The target was a glycosyltransferase from Aquimarina, possibly a single domain of it.

Target sequence: MKTGIIIPCNNKDKSFDITVFLNFIQKENDFHLCFVNDGSKNKSIDKLENIQSSYPHKTSIINIKKNSAKAAAVRAGAKYLQNRNDIRLVELPL

Starting nanobody (VHH) binder, numbered sequentially like the target: QVQLVESGGGSVQAGGSLRLSCAASGSTFDIYLMAWFRQAPGKGREGVAVIADGRTYTDAVKGRFTISQDNAKNTLYLQMNSLKPEDTAMYYCAAAEYYFYGGNPSPLEQYDYWGQGTQVTVSS

Computed backbone of the complex, before any changes:
Amino acid sequence: MKTGIIIPCNNKDKSFDITVFLNFIQKENDFHLCFVNDGSKNKSIDKLENIQSSYPHKTSIINIKKNSAKAAAVRAGAKYLQNRNDIRLVELPL
Amino acid sequence: QVQLVESGGGSVQAGGSLRLSCAASGSTFDIYLMAWFRQAPGKGREGVAVIADGRTYTDAVKGRFTISQDNAKNTLYLQMNSLKPEDTAMYYCAAAEYYFYGGNPSPLEQYDYWGQGTQVTVSS
């Protein structure tokens, strides 16, 4: 049973560094990272896809309607993780 | 939670037009991915049109059907032109909070909220 972490990813957050999550997930087996893309079309989505391909059992990418608020991303991530059979806890982002 | 109610179905001769409406209550459309599905007699439910990052249509209806939404009225529309007998089906409005890029889960599995359907019958 894993802890799910919701990670909203939008193009307005220029301080977002996906490599921090990659470094974390390489060494962790008790977590599942759920990246929530808000419809941004940029290089971040390509990096997310590469991470998901490398760690498919520890990461997921879901998409929400373009220009949705952070609250919509958190709700969608929570719904996705609740529907998984391997998630015990869901943690919200800071 | 969102409740969906379709309307605007009916009988029409081939070549005719219909406009379907899907009224939503309980939540606003601005956070949902909205779609139209249809189910012909004896067949599985299939996707018709989706409005998300853009508009996507199945090949069978491309160029003839137009999906649109009015967020102020919480209403999804399907304008159906040049109708054919093979368009005869029960039409369903559906809503989802998320979707997968490039993945291939069935479109049905992504949609959590469904209307009761409206019948469209196209006679030759």

All structures and binding effects described here were predicted by computation, not measured in a laboratory.

## Candidate 1

Lysine in place of the binder's Asp30 (CDR1) and glycine in place of Asp53 (CDR2) were predicted to impair binding. Both mutations removed a negative charge, but neither this candidate nor the starting design had a reliable pose, so contacts could not explain the result.

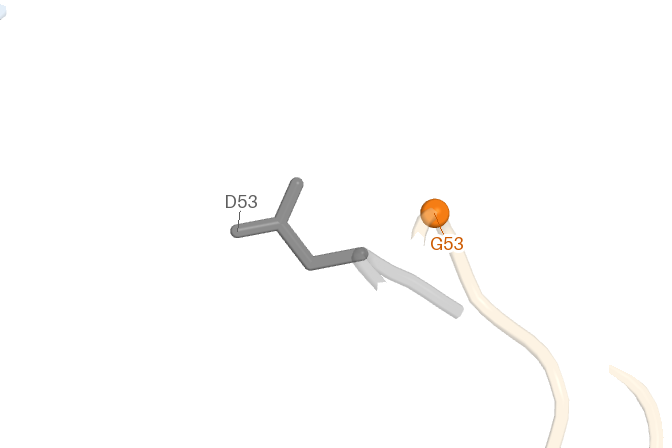
Glycine in place of Asp53, old binder overlaid on the new pose, with old side chains gray, new ones orange and target residues blue, though none was near enough to draw here. Dashes in these pictures mark polar contacts in a single prediction; the description keeps to bonds found in a majority of the models.

## Candidate 2

Against the target, lysine in place of Tyr32 (CDR1) and phenylalanine in place of Tyr99 (CDR3) made for a worse predicted binder. One mutation traded a ring for a charge and the other removed a hydroxyl. The pose stayed uncertain, leaving the cause unknown.

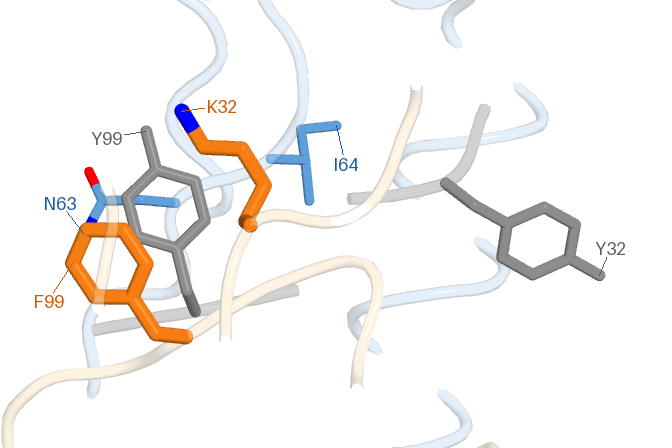
Phenylalanine in place of Tyr99 and lysine in place of Tyr32, with the target's Asn63 and Ile64.

## Candidate 3

Once arginine was introduced in place of Asp30, the modelled interaction weakened. Reversing this charge was unfavorable on its own, though there was still no dependable pose to show why. The starting design remained the best design so far.

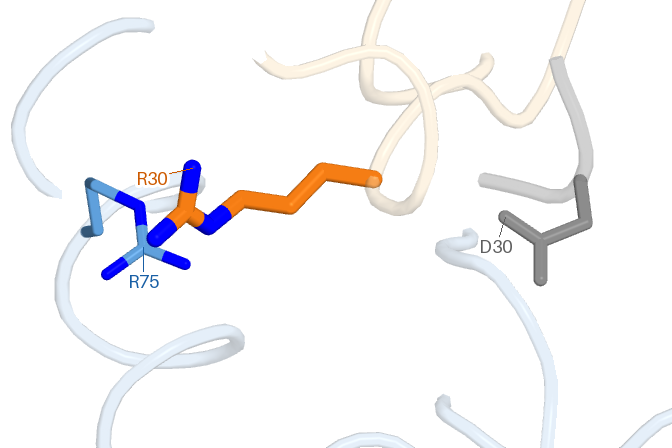
Arginine in place of Asp30, old binder overlaid on the new pose, with the target's Arg75.

## Candidate 4

Carrying methionine in place of Glu97 and glutamate in place of Tyr101, both in CDR3, the binder was predicted to bind better than the starting design. A credible pose emerged, with Met97 against the target's helical Arg75, Ala76 and Lys79, while Glu101 only grazed the target's Asn63. Flexible, nonpolar methionine plausibly suited a patch formed by alanine and the hydrocarbon stems of basic residues, although the mutations were not separated here. Both were carried forward.

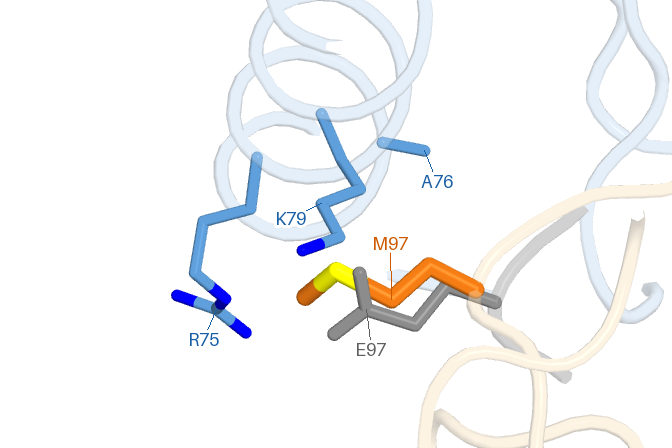
Methionine in place of Glu97, with the target's Arg75, Ala76 and Lys79.

## Candidate 5

With tryptophan in place of both Asp53 and Tyr98 (CDR3), the binder was expected to bind less tightly. Asp53 had only brushed the target's Lys66, but Tyr98 had rested on the target's Ile62, Ala76, Lys79 and Tyr80 and hydrogen-bonded to Asn83. The candidate had no reliable pose. Tryptophan may have been unable to reproduce tyrosine's fit and polar tip, though either mutation could have been responsible.

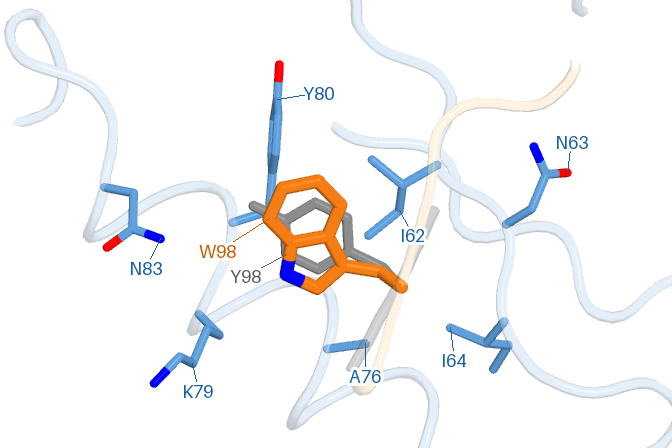
Tryptophan in place of Tyr98, with target residues including Ile62, Lys79, Tyr80 and Asn83.

## Candidate 6

When glutamine in place of Tyr98 and glutamate in place of Asp112 (CDR3) were introduced into the best design so far, predicted binding declined sharply. Asp112 had packed against the target's Lys79 and formed a salt bridge with it, and now the whole pose became uncertain. Since glutamate kept the charge, losing the ring of Tyr98 seemed the likelier cause, but it was not isolated.

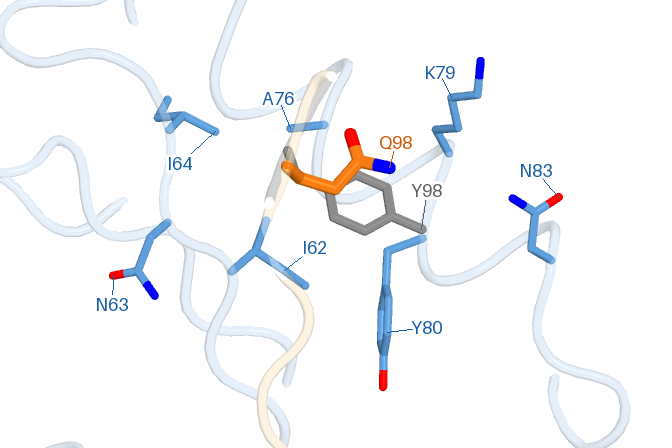
Glutamine in place of Tyr98, with target residues including Ile62, Lys79, Tyr80 and Asn83.

## Candidate 7

Alanine in place of Phe29 (CDR1) was predicted to impair binding. Phe29 had no consistent target contact, whereas the backbone of Ala29 hydrogen-bonded to the target's Lys65. Asp30 also gained a salt bridge to the target's Arg75, and Tyr32 settled against its Ile64 and Lys65. However, Tyr99 lost a backbone hydrogen bond to the target's Asn63 and its packing on Asn63 and Ile64. In this background, the CDR3 losses apparently outweighed the CDR1 gains.

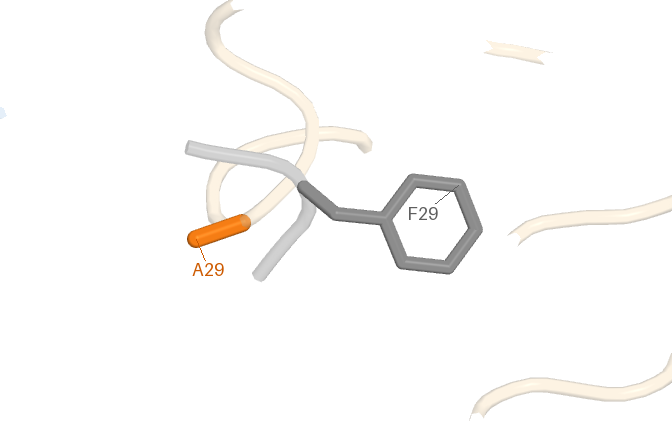
Alanine in place of Phe29, with no target residue near enough to draw.

## Candidate 8

Against the target, leucine in place of Tyr32 made for a worse predicted binder. Tyr32 had made only glancing contact with Lys65 in the target's loop, yet with leucine no trustworthy pose remained. So faint a contact did not explain the decline.

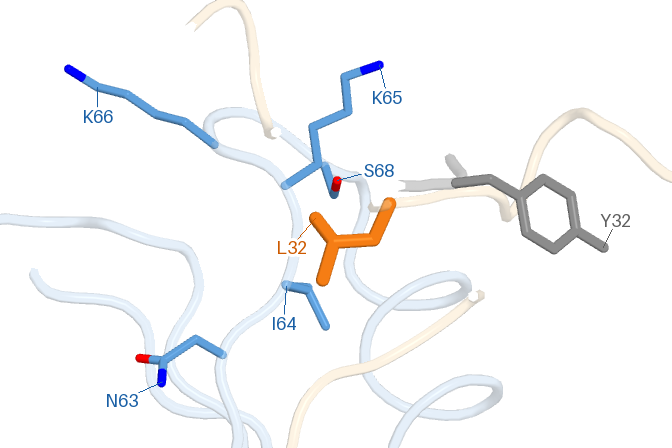
Leucine in place of Tyr32, overlaid on the earlier pose, with target residues including Ile64, Lys65 and Lys66.

## Candidate 9

Once asparagine was introduced in place of both Thr28 (CDR1) and Tyr32, the modelled interaction strengthened. Position 28 had no stable contact before or after. Asn32, unlike the loosely touching tyrosine, packed against the target's Ile64 and Lys65 and hydrogen-bonded to the Lys65 backbone. Asp30 gained a salt bridge to the target's Arg75, while Met97 lost its packing on Ala76. A small amide probably suited the loop's exposed backbone, though the gain belonged to the pair, and both mutations were kept.

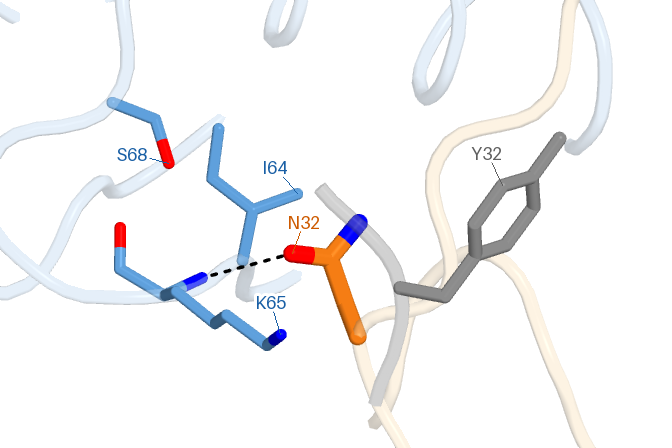
Asparagine in place of Tyr32, with the target's Ile64, Lys65 and Ser68.

## Candidate 10

Carrying glutamate in place of Asp53, histidine in place of Tyr98 and glutamine in place of Asp112, the binder was predicted to bind far worse than the best design so far. Asp53 had lain against the target's Lys66, Asp112 against its Lys79, and Tyr98 against its Ile62, Lys79 and Tyr80, with a hydrogen bond to Asn83. No convincing pose survived. Histidine may have been too short and polar to stand in for tyrosine, but the other mutations could have contributed.

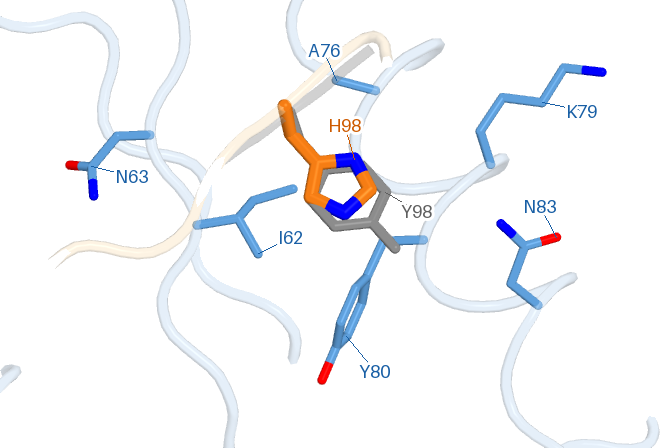
Histidine in place of Tyr98, with target residues including Ile62, Lys79, Tyr80 and Asn83.

## Candidate 11

With alanine in place of each of Phe29, Thr58 (CDR2) and Asp112, the binder was expected to bind more tightly. Position 29 went from no steady contact to grazing the target's Lys65, position 58 still made none, and position 112 went from packing on the target's Lys79 to brushing it. Elsewhere, Met97 regained the target's Ala76, and the backbone of Glu109 hydrogen-bonded to the target's Asn83.

The smaller side chains may have let the loops settle differently. Ala29 alone had been unfavorable earlier, so its effect may have depended on context, or the other mutations offset it. All three were carried forward.

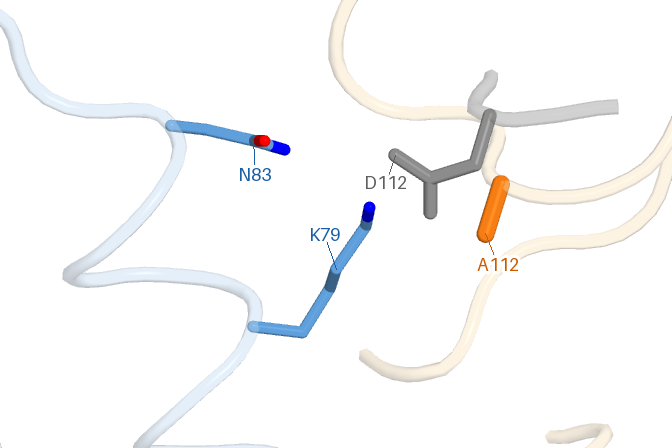
Alanine in place of Asp112, with the target's Lys79 and Asn83.

## Candidate 12

When leucine was introduced in place of Tyr57 (CDR2), predicted binding improved. Neither residue made a lasting contact with the target, so the contacts offered no explanation. This candidate became the best design so far.

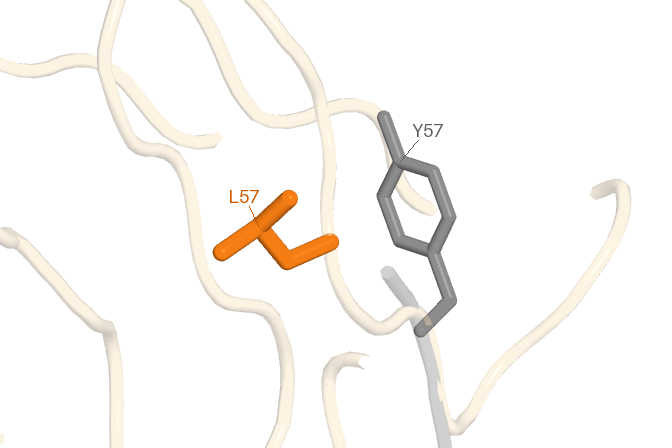
Leucine in place of Tyr57, old binder overlaid on the new pose, with no target residue near enough to draw.

## Candidate 13

Leucine in place of Asn32 and glycine in place of Glu101 were predicted to impair binding severely. Leu32 leaned on the target's Lys65 but lost asparagine's packing on Ile64 and its hydrogen bond to the Lys65 backbone. Glu101 had skimmed the target's Asn63, whereas Gly101 formed a backbone-to-backbone hydrogen bond with the target's Ile61.

Ala29 replaced Asn28 as a backbone partner of the target's Lys65, Ala112 and Tyr113 took over from Tyr98 against its Lys79, and Asp30 stopped packing on its Arg75. The new contacts apparently did not compensate. Leucine's inability to hydrogen-bond was a plausible cause, though glycine's flexibility may also have mattered.

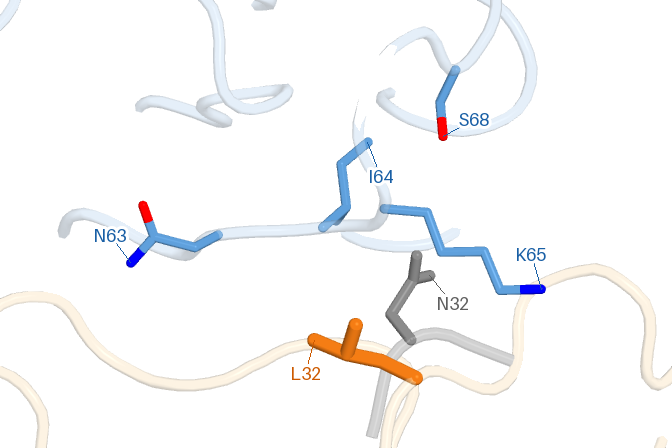
Leucine in place of Asn32, with the target's Asn63, Ile64, Lys65 and Ser68.

## Candidate 14

Against the target, isoleucine in place of Asp30 made for a far worse predicted binder. Asp30 had packed against the target's Arg75 and formed a salt bridge with it, while Ile30 hardly reached it. This single mutation suggested that the position needed a negative charge, consistent with the earlier declines with lysine and arginine.

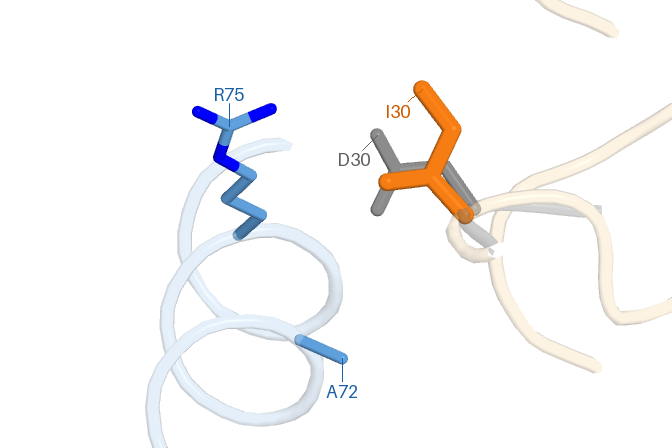
Isoleucine in place of Asp30, with the target's Ala72 and Arg75.

## Candidate 15

Once isoleucine in place of Tyr99, asparagine in place of Glu109 and threonine in place of Gln110 were introduced in CDR3, the modelled interaction weakened greatly. Ile99 kept the backbone pairing and packing with Asn63 on the target's strand, but lost tyrosine's further backbone hydrogen bond to Asn63 and its packing on Ile64. Position 109 kept its backbone hydrogen bond to the target's Asn83, which position 110 still only grazed. That pointed to position 99 without proving it responsible.

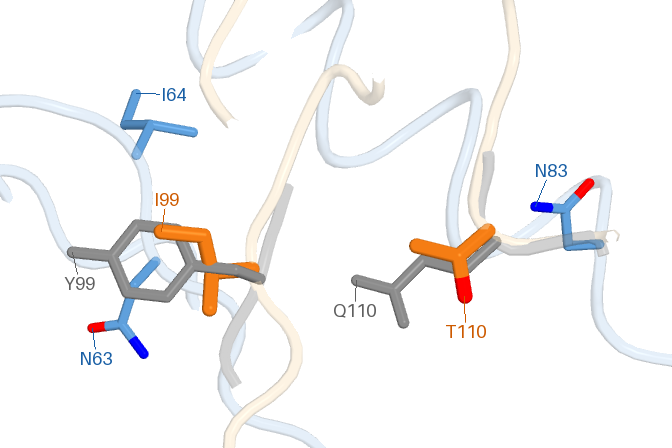
Isoleucine in place of Tyr99 and threonine in place of Gln110, with the target's Asn63, Ile64 and Asn83.

## Candidate 16

Carrying tyrosine in place of Glu101, the binder was predicted to bind worse than the best design so far. Glutamate had lightly touched the target's Asn63, and tyrosine just as lightly touched its Glu49 and Asn63. These contacts did not explain the decline, but the reversion suggested that Glu101 had contributed to the gain in candidate 4.

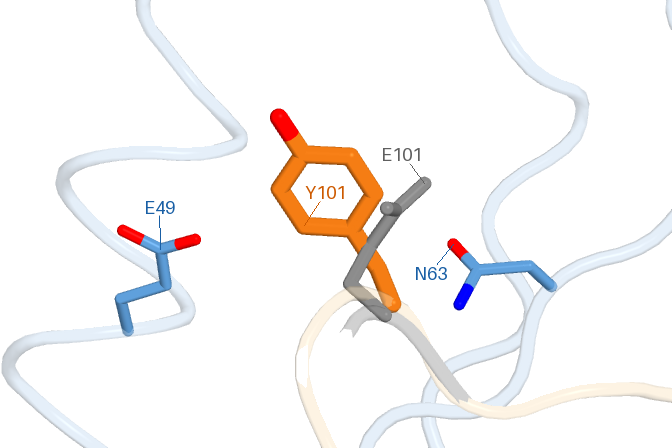
Tyrosine in place of Glu101, with the target's Glu49 and Asn63.

## Candidate 17

With histidine in place of Asn32 and aspartate in place of Tyr98, the binder was expected to bind far less tightly. Asn32 had held the target's loop at Ile64 and Lys65, and Tyr98 had spanned its Ile62, Lys79, Tyr80 and Asn83. No reliable pose remained. Aspartate's short, charged side chain probably suited that largely nonpolar surface poorly, and histidine may have been too bulky for the loop, but their effects could not be separated.

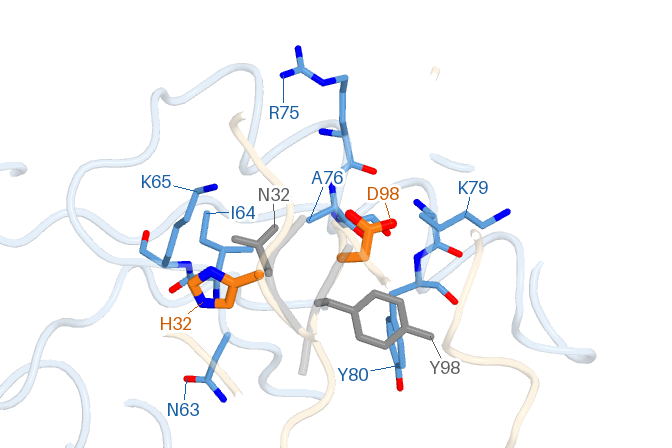
Aspartate in place of Tyr98 and histidine in place of Asn32, overlaid on the earlier pose, with target residues including Ile64, Lys65, Lys79 and Tyr80.

## Candidate 18

When histidine was introduced in place of Tyr99, predicted binding declined steeply. Like isoleucine, it kept the backbone pairing and packing with the target's Asn63 but lost the further hydrogen bond and the contact with Ile64. The backbones of Asn28 and Ile31 also let go of the target's Lys65, Asp30 stopped packing on its Arg75, and Glu101 came near its like-charged Glu49. Tyrosine's larger ring thus seemed to help position CDR1 as well as CDR3.

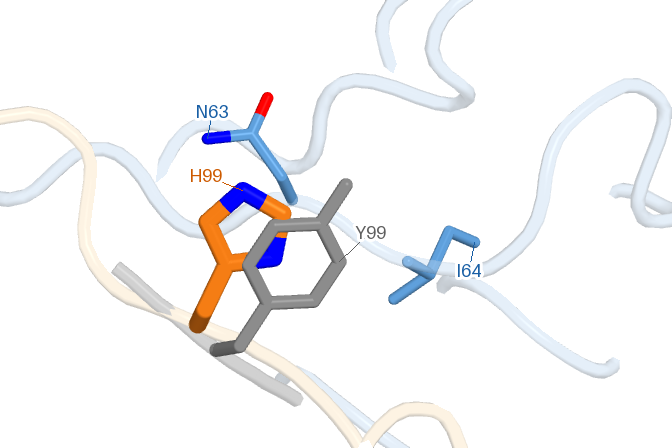
Histidine in place of Tyr99, with the target's Asn63 and Ile64.

## Candidate 19

Aspartate in place of both Asn28 and Tyr99 was predicted to impair binding. Asp28 preserved the backbone hydrogen bond to the target's Lys65. Asp99 still paired with and packed on the target's Asn63, but lost the further hydrogen bond and the packing on Ile64, while Met97 came off the target's Ala76. Losing the ring was again a likely cause, although the contacts did not show why this decline was milder than with histidine.

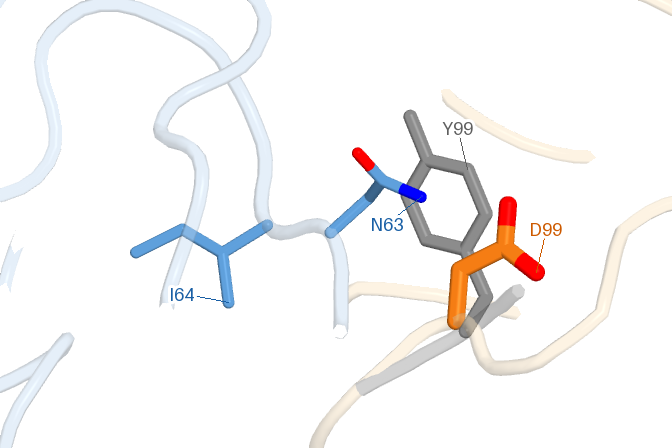
Aspartate in place of Tyr99, with the target's Asn63 and Ile64.

## Final design

Candidate 12 was the best overall, with a confidently modelled interface and far better predicted binding than the starting design. It carried the mutations from candidates 4, 9, 11 and 12.

Final sequence: QVQLVESGGGSVQAGGSLRLSCAASGSNADINLMAWFRQAPGKGREGVAVIADGRTLADAVKGRFTISQDNAKNTLYLQMNSLKPEDTAMYYCAAAMYYFEGGNPSPLEQYAYWGQGTQVTVSS

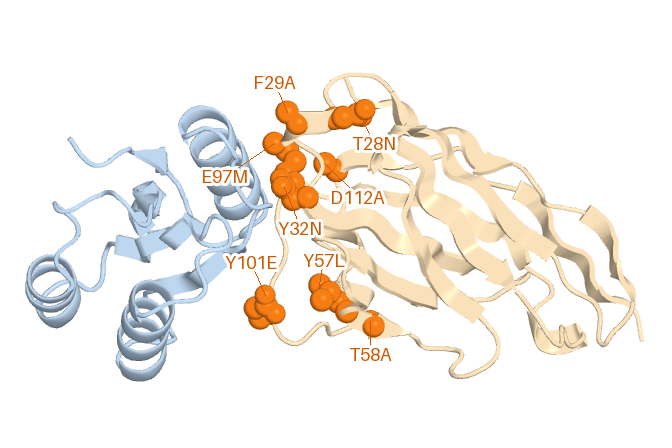
The final complex, with the target pale blue, the binder pale orange and side chains that differ from the start as orange spheres.

## What the predictions favored

On the target's helical face, the predictions favored flexible, nonpolar Met97 against Arg75, Ala76 and Lys79, with acidic Asp30 pairing with Arg75. The binder's Tyr98 supplied a ring for the target's Ile62, Lys79 and Tyr80 and a hydrogen bond to Asn83. Beside it, Phe100 packed on the target's Ile62 and Tyr80, and the backbone of Glu109 bonded to its Asn83.

Along the target's strand and loop, they favored Tyr99, whose backbone paired with Asn63 and which also packed on Ile64. At binder position 32 they favored a small amide able to bond to the target's Lys65 backbone, while the backbones of Asn28 and Ile31 also held Lys65. Glu101 and Leu57 were preferred to tyrosine for reasons the contacts did not reveal.

The predictions argued against basic or nonpolar residues at binder position 30, leucine at 32, and replacing Tyr98 or Tyr99, although Tyr98 was only ever changed alongside other positions. New contacts elsewhere did not appear to make up for loosening these anchors.